# Shaping a Minibinder for AurF

Target, the p-aminobenzoate N-oxygenase AurF from Nocardia africana: MADSTVQPHVRQLMRIHVLEEARHIGFARDALARGMARRSRWQRLPHQLLLAYFALVLYPMLINPQVYRAVGIDPRRGFAAAFTGPQYRRTMSFLSEPMLRYFDEVGMLDGAAVHTLWRLTRSLPEDL

Starting design, a 65-residue minibinder: QEEKEELEDLYLNFLQYFFFFQTILKRAKKLSPPFRRHVKRVFRRFFRFFRRFFRLFRRIYRRLQ

Backbone model:
Amino acid sequence: MADSTVQPHVRQLMRIHVLEEARHIGFARDALARGMARRSRWQRLPHQLLLAYFALVLYPMLINPQVYRAVGIDPRRGFAAAFTGPQYRRTMSFLSEPMLRYFDEVGMLDGAAVHTLWRLTRSLPEDL
Amino acid sequence: QEEKEELEDLYLNFLQYFFFFQTILKRAKKLSPPFRRHVKRVFRRFFRFFRRFFRLFRRIYRRLQ
């Protein structure tokens, strides 16, 4: 549908941009499901392990140590307290839950080794 | 010939990480602007590192095929 409205075009562009972002996520979900269905167990495993390892490295980096430094807390102590606390688990689960539920549906979390890595990220919802 | 399979594999790998990044960024918008900015900064650094891993991983994977 062509947008012929000449409303404040900035508002319209922002709305279209938001819709495009949602379409990108939906497109990626559909493509992932088709790709996993085409892969053999052995073709899946390297990608599963790499993705889980990537998450293990990424999630701790989402703790911003400069926040602690700005308030005079030793960043290493702040990081350790955050990482081991329950709020970290809740935050990572909040950020990740829609993705992790879909990964589980398409088999991206399958396999004992792969699932253990995801458990170590402390991001898995309780029922996964 | 096998170029089609390599392109599909690379495409799927990109999309799984793209899905990961977009999900996290979308959810981070609900928390705070400084946090979302930090998440984007982290993702930008991983983008460059991720390409190198991707090439190495594909090379190994192709030899196992």

The site is mostly helical. The binder's first helix runs from target R38 and R39, past a hydrophobic patch around F54, L58 and M99, to F94 and L95. Its second helix lies against target F54, M61 and L62. All structures and changes in binding here are computed, not measured. Each round edits the best design so far.

## Beside target M99

Problem: What does T23M do in the binder's first helix?

Solution: Predicted affinity rises, and the edit is kept. Threonine touches only target M99, while methionine also reaches I25 and P98. A longer, nonpolar side chain seems to suit this greasy surface.

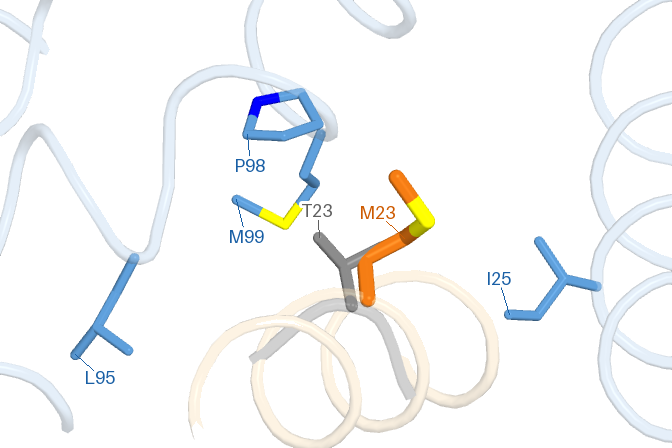
T23M with target I25, L95, P98 and M99, showing the old side chain in gray, the new in orange and target residues in blue. These views use one predicted model apiece and draw its polar contacts as dashes; the text follows the consensus of the predictions, so the two can differ.

Problem: And M23G at the same position?

Solution: Predicted affinity falls, so methionine stays. Lacking a side chain, glycine only grazes target L95 and M99, and the pose shifts. Its flexibility may also loosen the helix.

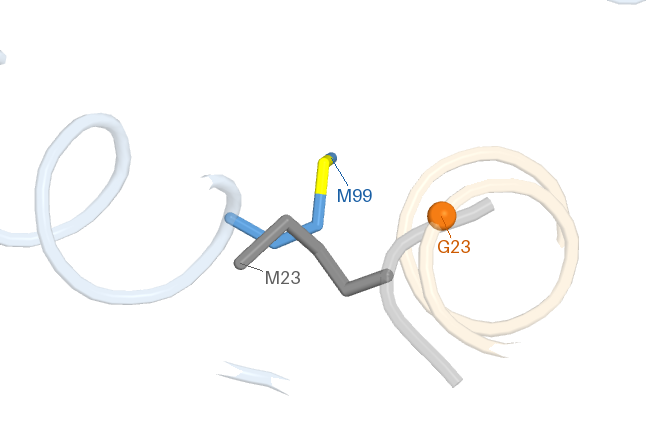
M23G beside target M99, with the old binder laid onto the new pose.

## From target L51 to L62

Problem: How does V42Q fare in the second helix?

Solution: It lowers predicted affinity. Valine rests against target M61 and L62, whereas glutamine keeps only M61. A polar amide is probably a poorer partner for these nonpolar side chains.

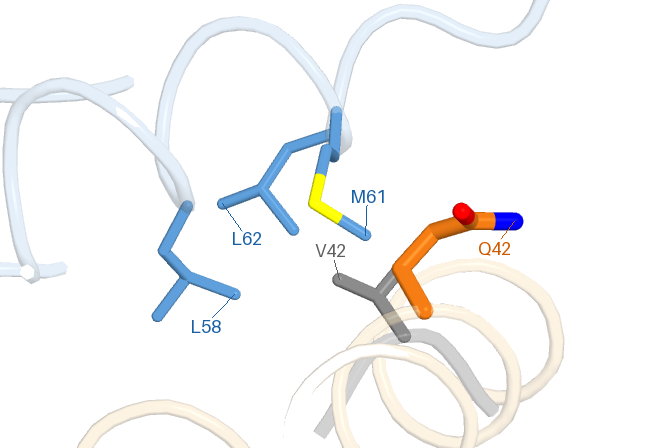
V42Q with target L58, M61 and L62.

Problem: What happens when Y17D exchanges a ring for an acid?

Solution: Predicted affinity hardly moves, and tyrosine stays. Aspartate loses target L51 but still touches F54, while binder F21 picks up target L58, perhaps in compensation.

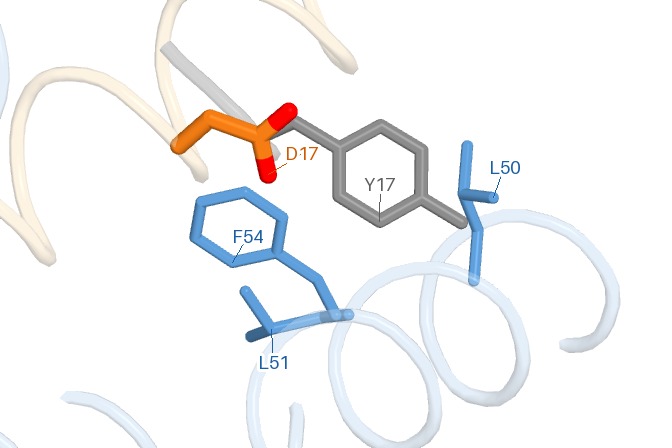
Y17D with target L50, L51 and F54.

## Along both binder helices

Problem: What follows from Y11W+L12F+F46L?

Solution: Predicted affinity rises, and all three carry forward. Binder W11 settles against target F27, which tyrosine only brushes. Binder F12 keeps leucine's contacts with target L32, R39 and H47 and adds G35 and M36. Binder L46 adds target V57 to F54, L58 and M61. Broader packing may explain the gain, but no single edit can claim it.

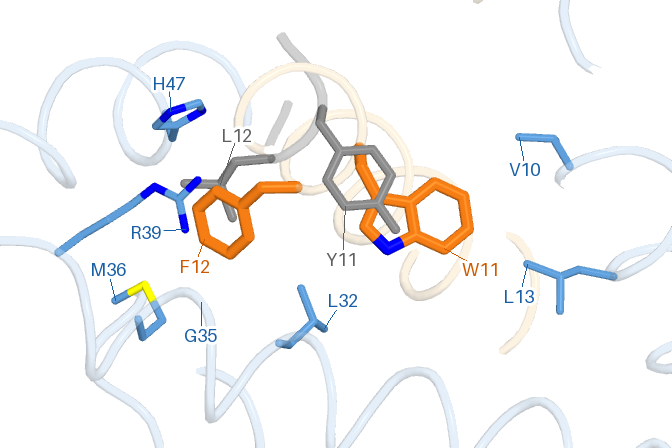
Y11W+L12F with target residues including L32, G35, M36, R39 and H47.

Problem: Where does M23G+V42I+L46F take the design?

Solution: Predicted affinity falls. Glycine again gives up the packing around target M99, isoleucine keeps valine's partners, and binder F46 holds only target F54. The earlier glycine round makes M23G a suspect, though the other edits may contribute.

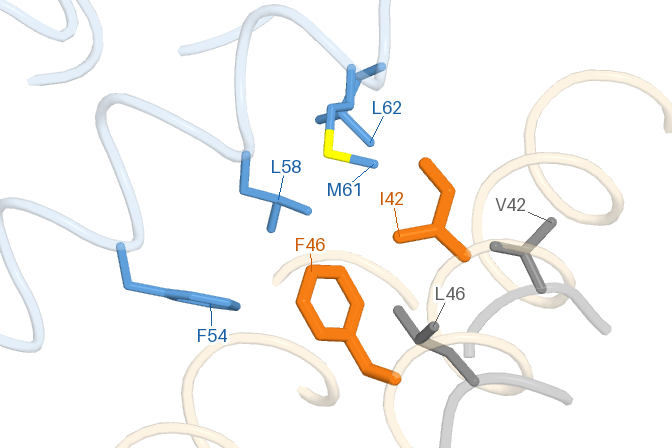
V42I+L46F with target F54, L58, M61 and L62, the old binder overlaid on the new pose.

## Near target F94

Problem: How do the charge changes in F14R+R27E play out?

Solution: Predicted affinity rises, so both are adopted. Binder position 14 has no steady target contact before or after. Glutamate at 27 keeps target L95 and P98 but loses arginine's packing and backbone hydrogen bond with F94. Elsewhere, binder F54 meets target F54, and binder Y61 meets target H47. Contacts at the edited positions do not explain the gain.

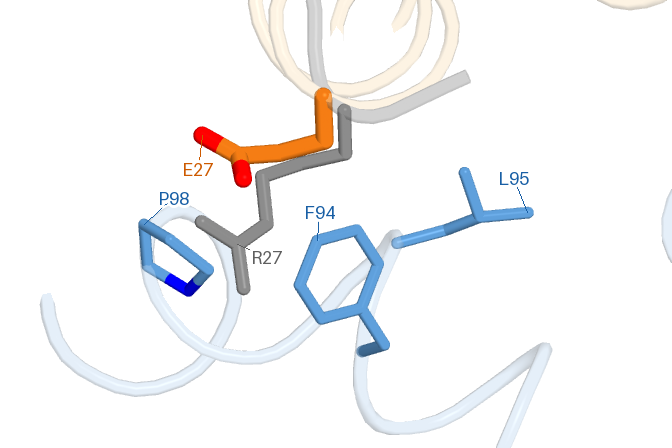
R27E with target F94, L95 and P98.

## The central patch and its flanks

Problem: What does D9T+F12Q+L15M bring?

Solution: Predicted affinity falls steeply, and the binder cannot be placed reliably. Beforehand, binder D9 forms salt bridges with target R38 and R39, binder F12 lies over target G35 and M36, and binder L15 touches target A28 and A31. Removing both the charge and the ring plausibly undermines this end, but their effects cannot be separated.

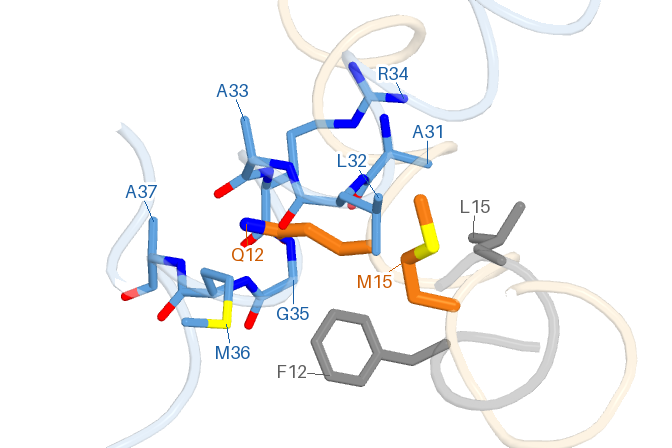
F12Q+L15M overlaid on the earlier pose, with target A31 through A37.

Problem: How about F20Y+E27I+R36L?

Solution: There is a large fall in predicted affinity, with no dependable pose. Binder F20 normally sits among target L51, F54, A55, L58, Y59, M99 and W118, where tyrosine's hydroxyl could be costly to bury. That remains an inference, since the round also replaces binder E27, beside target L95 and P98, and binder R36, which has no steady partner.

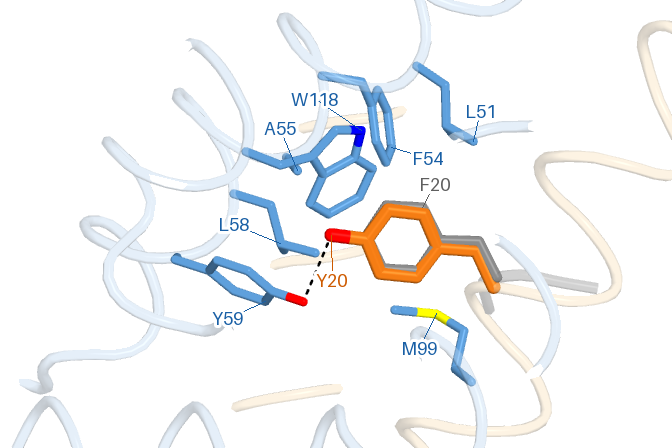
F20Y among target L51, F54, A55, L58, Y59, M99 and W118.

Problem: What is the effect of E27M+F50R+Q65N?

Solution: Predicted affinity drops sharply, leaving the binding position uncertain. Before the edits, binder F50 leans on target Y53 and F54, binder E27 meets target L95 and P98, and binder Q65 skims target Q43. Placing a charge against the aromatic pair is one possible cause.

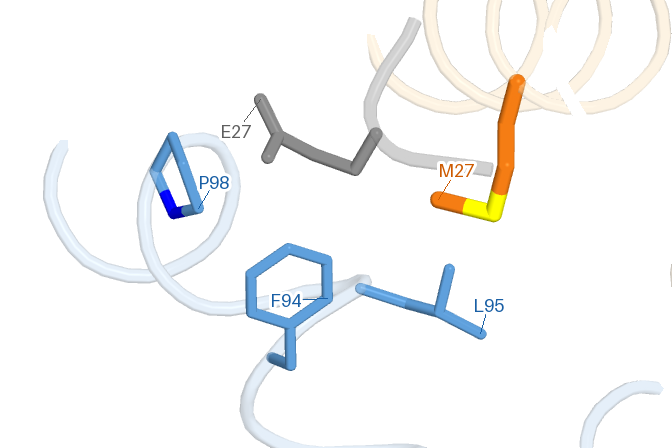
E27M overlaid on the earlier pose, with target F94, L95 and P98.

Problem: What if F12H alone swaps one ring for another?

Solution: Predicted affinity falls a long way, and no trustworthy pose emerges. Phenylalanine spans target L32, G35, M36, R39 and H47. Histidine is smaller and more polar, so this surface appears to want a hydrophobic side chain, as the starting leucine also is.

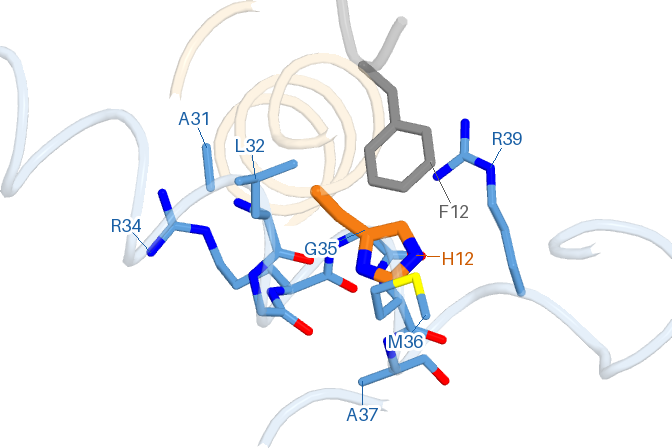
F12H overlaid on the earlier pose, with target residues including L32, G35, M36 and R39.

Problem: What comes of M23L+I24M+F35R?

Solution: The result is much lower predicted affinity. Binder position 23 trades target P98 for Y102, position 24 trades target S96 for Y59, and position 35 loses target L95. Binder Y17 and H38 also lose hydrogen bonds to the target backbone. Together the edits seem to disturb the fit of both helices.

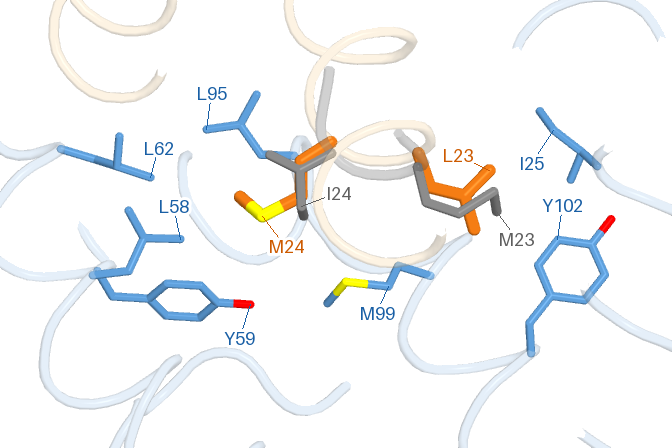
M23L+I24M with target residues including I25, Y59, L95, M99 and Y102.

## The edge at target H47

Problem: What does Y61R do near the binder's end?

Solution: Predicted affinity is about level, and tyrosine remains. Its contact with target H47 disappears, and arginine finds no steady replacement, suggesting that this peripheral contact contributes little.

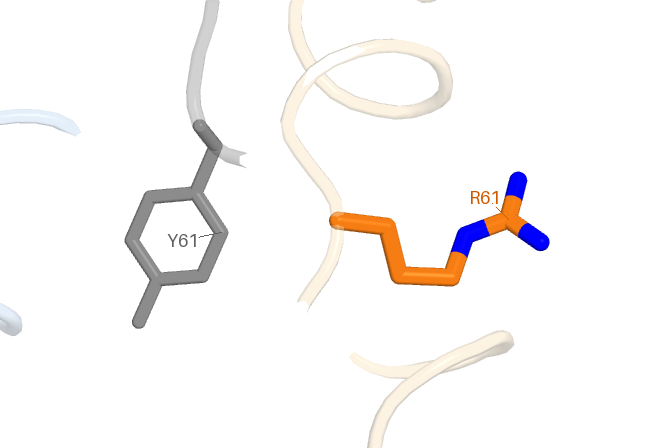
Y61R with the old binder overlaid on the new pose and no target residue close enough to draw.

## Around target L95

Problem: What changes when E27Q removes a charge?

Solution: Predicted affinity holds roughly steady, so glutamate stays. Glutamine retains target L95 and P98 and adds a hydrogen bond to the F94 backbone. Binder F54 and Y61 lose contacts, which may offset that bond.

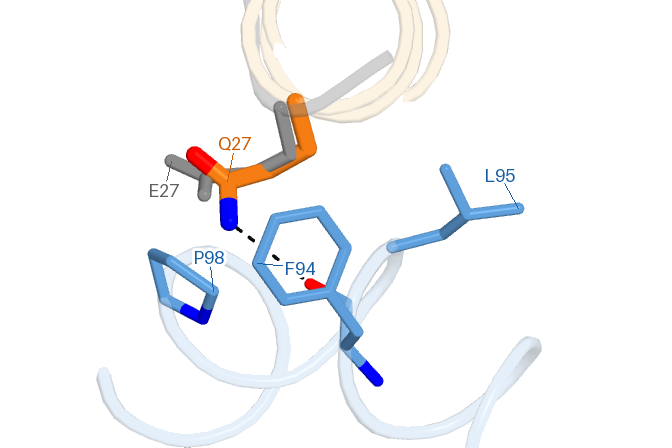
E27Q with target F94, L95 and P98.

Problem: How does the design respond to F35L?

Solution: Predicted affinity is essentially unchanged, and phenylalanine is retained. Leucine only grazes target L95, where the ring sits firmly, and binder K30 loses target F94. Close packing here appears dispensable.

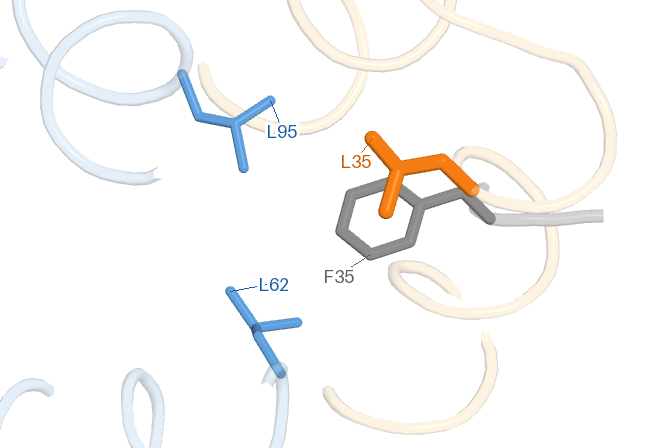
F35L with target L62 and L95.

Problem: What should we expect from E27P?

Solution: Predicted affinity falls heavily. Binder position 27 leaves target L95 and P98 and ends up faintly touching M14 and H17. Proline cannot donate a backbone hydrogen bond and probably distorts the helix.

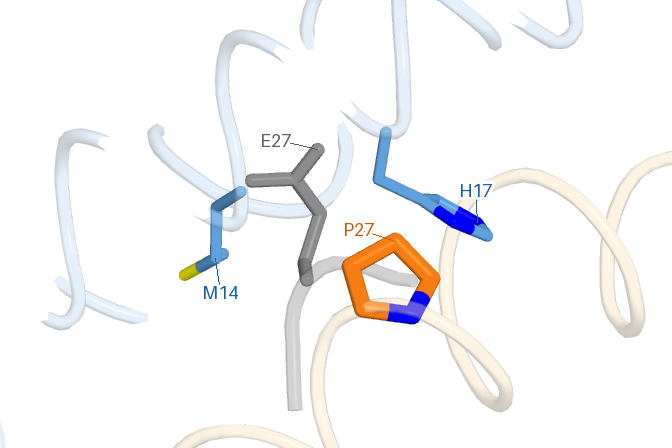
E27P with target M14 and H17, the old binder overlaid on the new pose.

Problem: And what of E27R, a return to the starting residue?

Solution: Predicted affinity rises, and arginine is kept. It preserves target L95 and P98, hydrogen-bonds to the F94 backbone and, unlike glutamine, also packs against F94, which may be its advantage. The design now differs from the Y11W+L12F+F46L version only by F14R, pointing to that edit as the source of the gain from F14R+R27E.

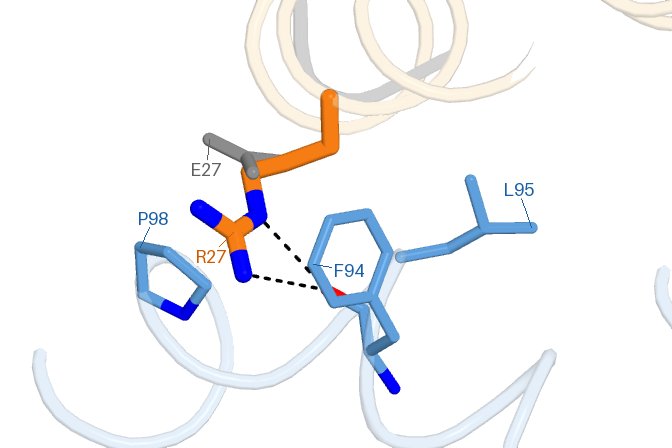
E27R with target F94, L95 and P98.

## The whole interface

The overall best design carries Y11W+L12F+F14R+T23M+F46L and has far higher predicted affinity than the start: QEEKEELEDLWFNRLQYFFFFQMILKRAKKLSPPFRRHVKRVFRRLFRFFRRFFRLFRRIYRRLQ

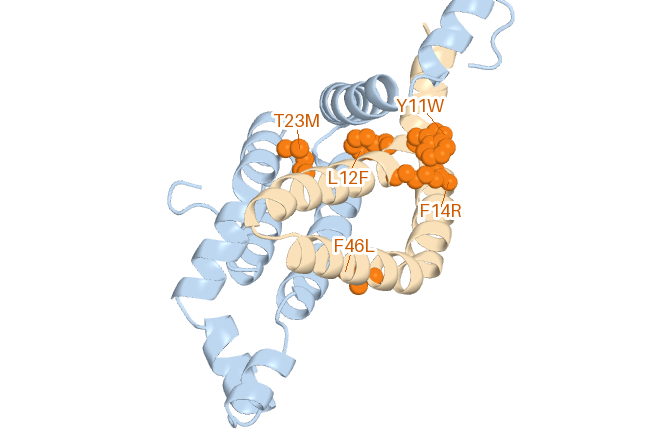
The final complex, with the target pale blue, the binder pale orange and side chains that differ from the start as orange spheres.

The predictions favor a hydrophobic face across both helices. On the first, that means phenylalanine at binder position 12 over target G35 and M36, binder F19 and F20 in the central patch, and methionine at 23 against target P98 and M99. On the second, nonpolar binder V42, L46 and F50 cover the stretch from target Y53 to L62.

Charges are favored toward the margins: binder E8 and D9 pair with target arginines, and binder R27 reaches target F94. Arginine is also preferred to phenylalanine at binder position 14, without any steady contact. Binder positions 17, 35 and 61 each tolerate the single edit tried.

The predictions argue against polar side chains at binder positions 12 and 42, glycine at 23 and proline at 27. They also suggest caution with a hydroxyl at 20 or a charge at 50, though that evidence comes only from combined edits.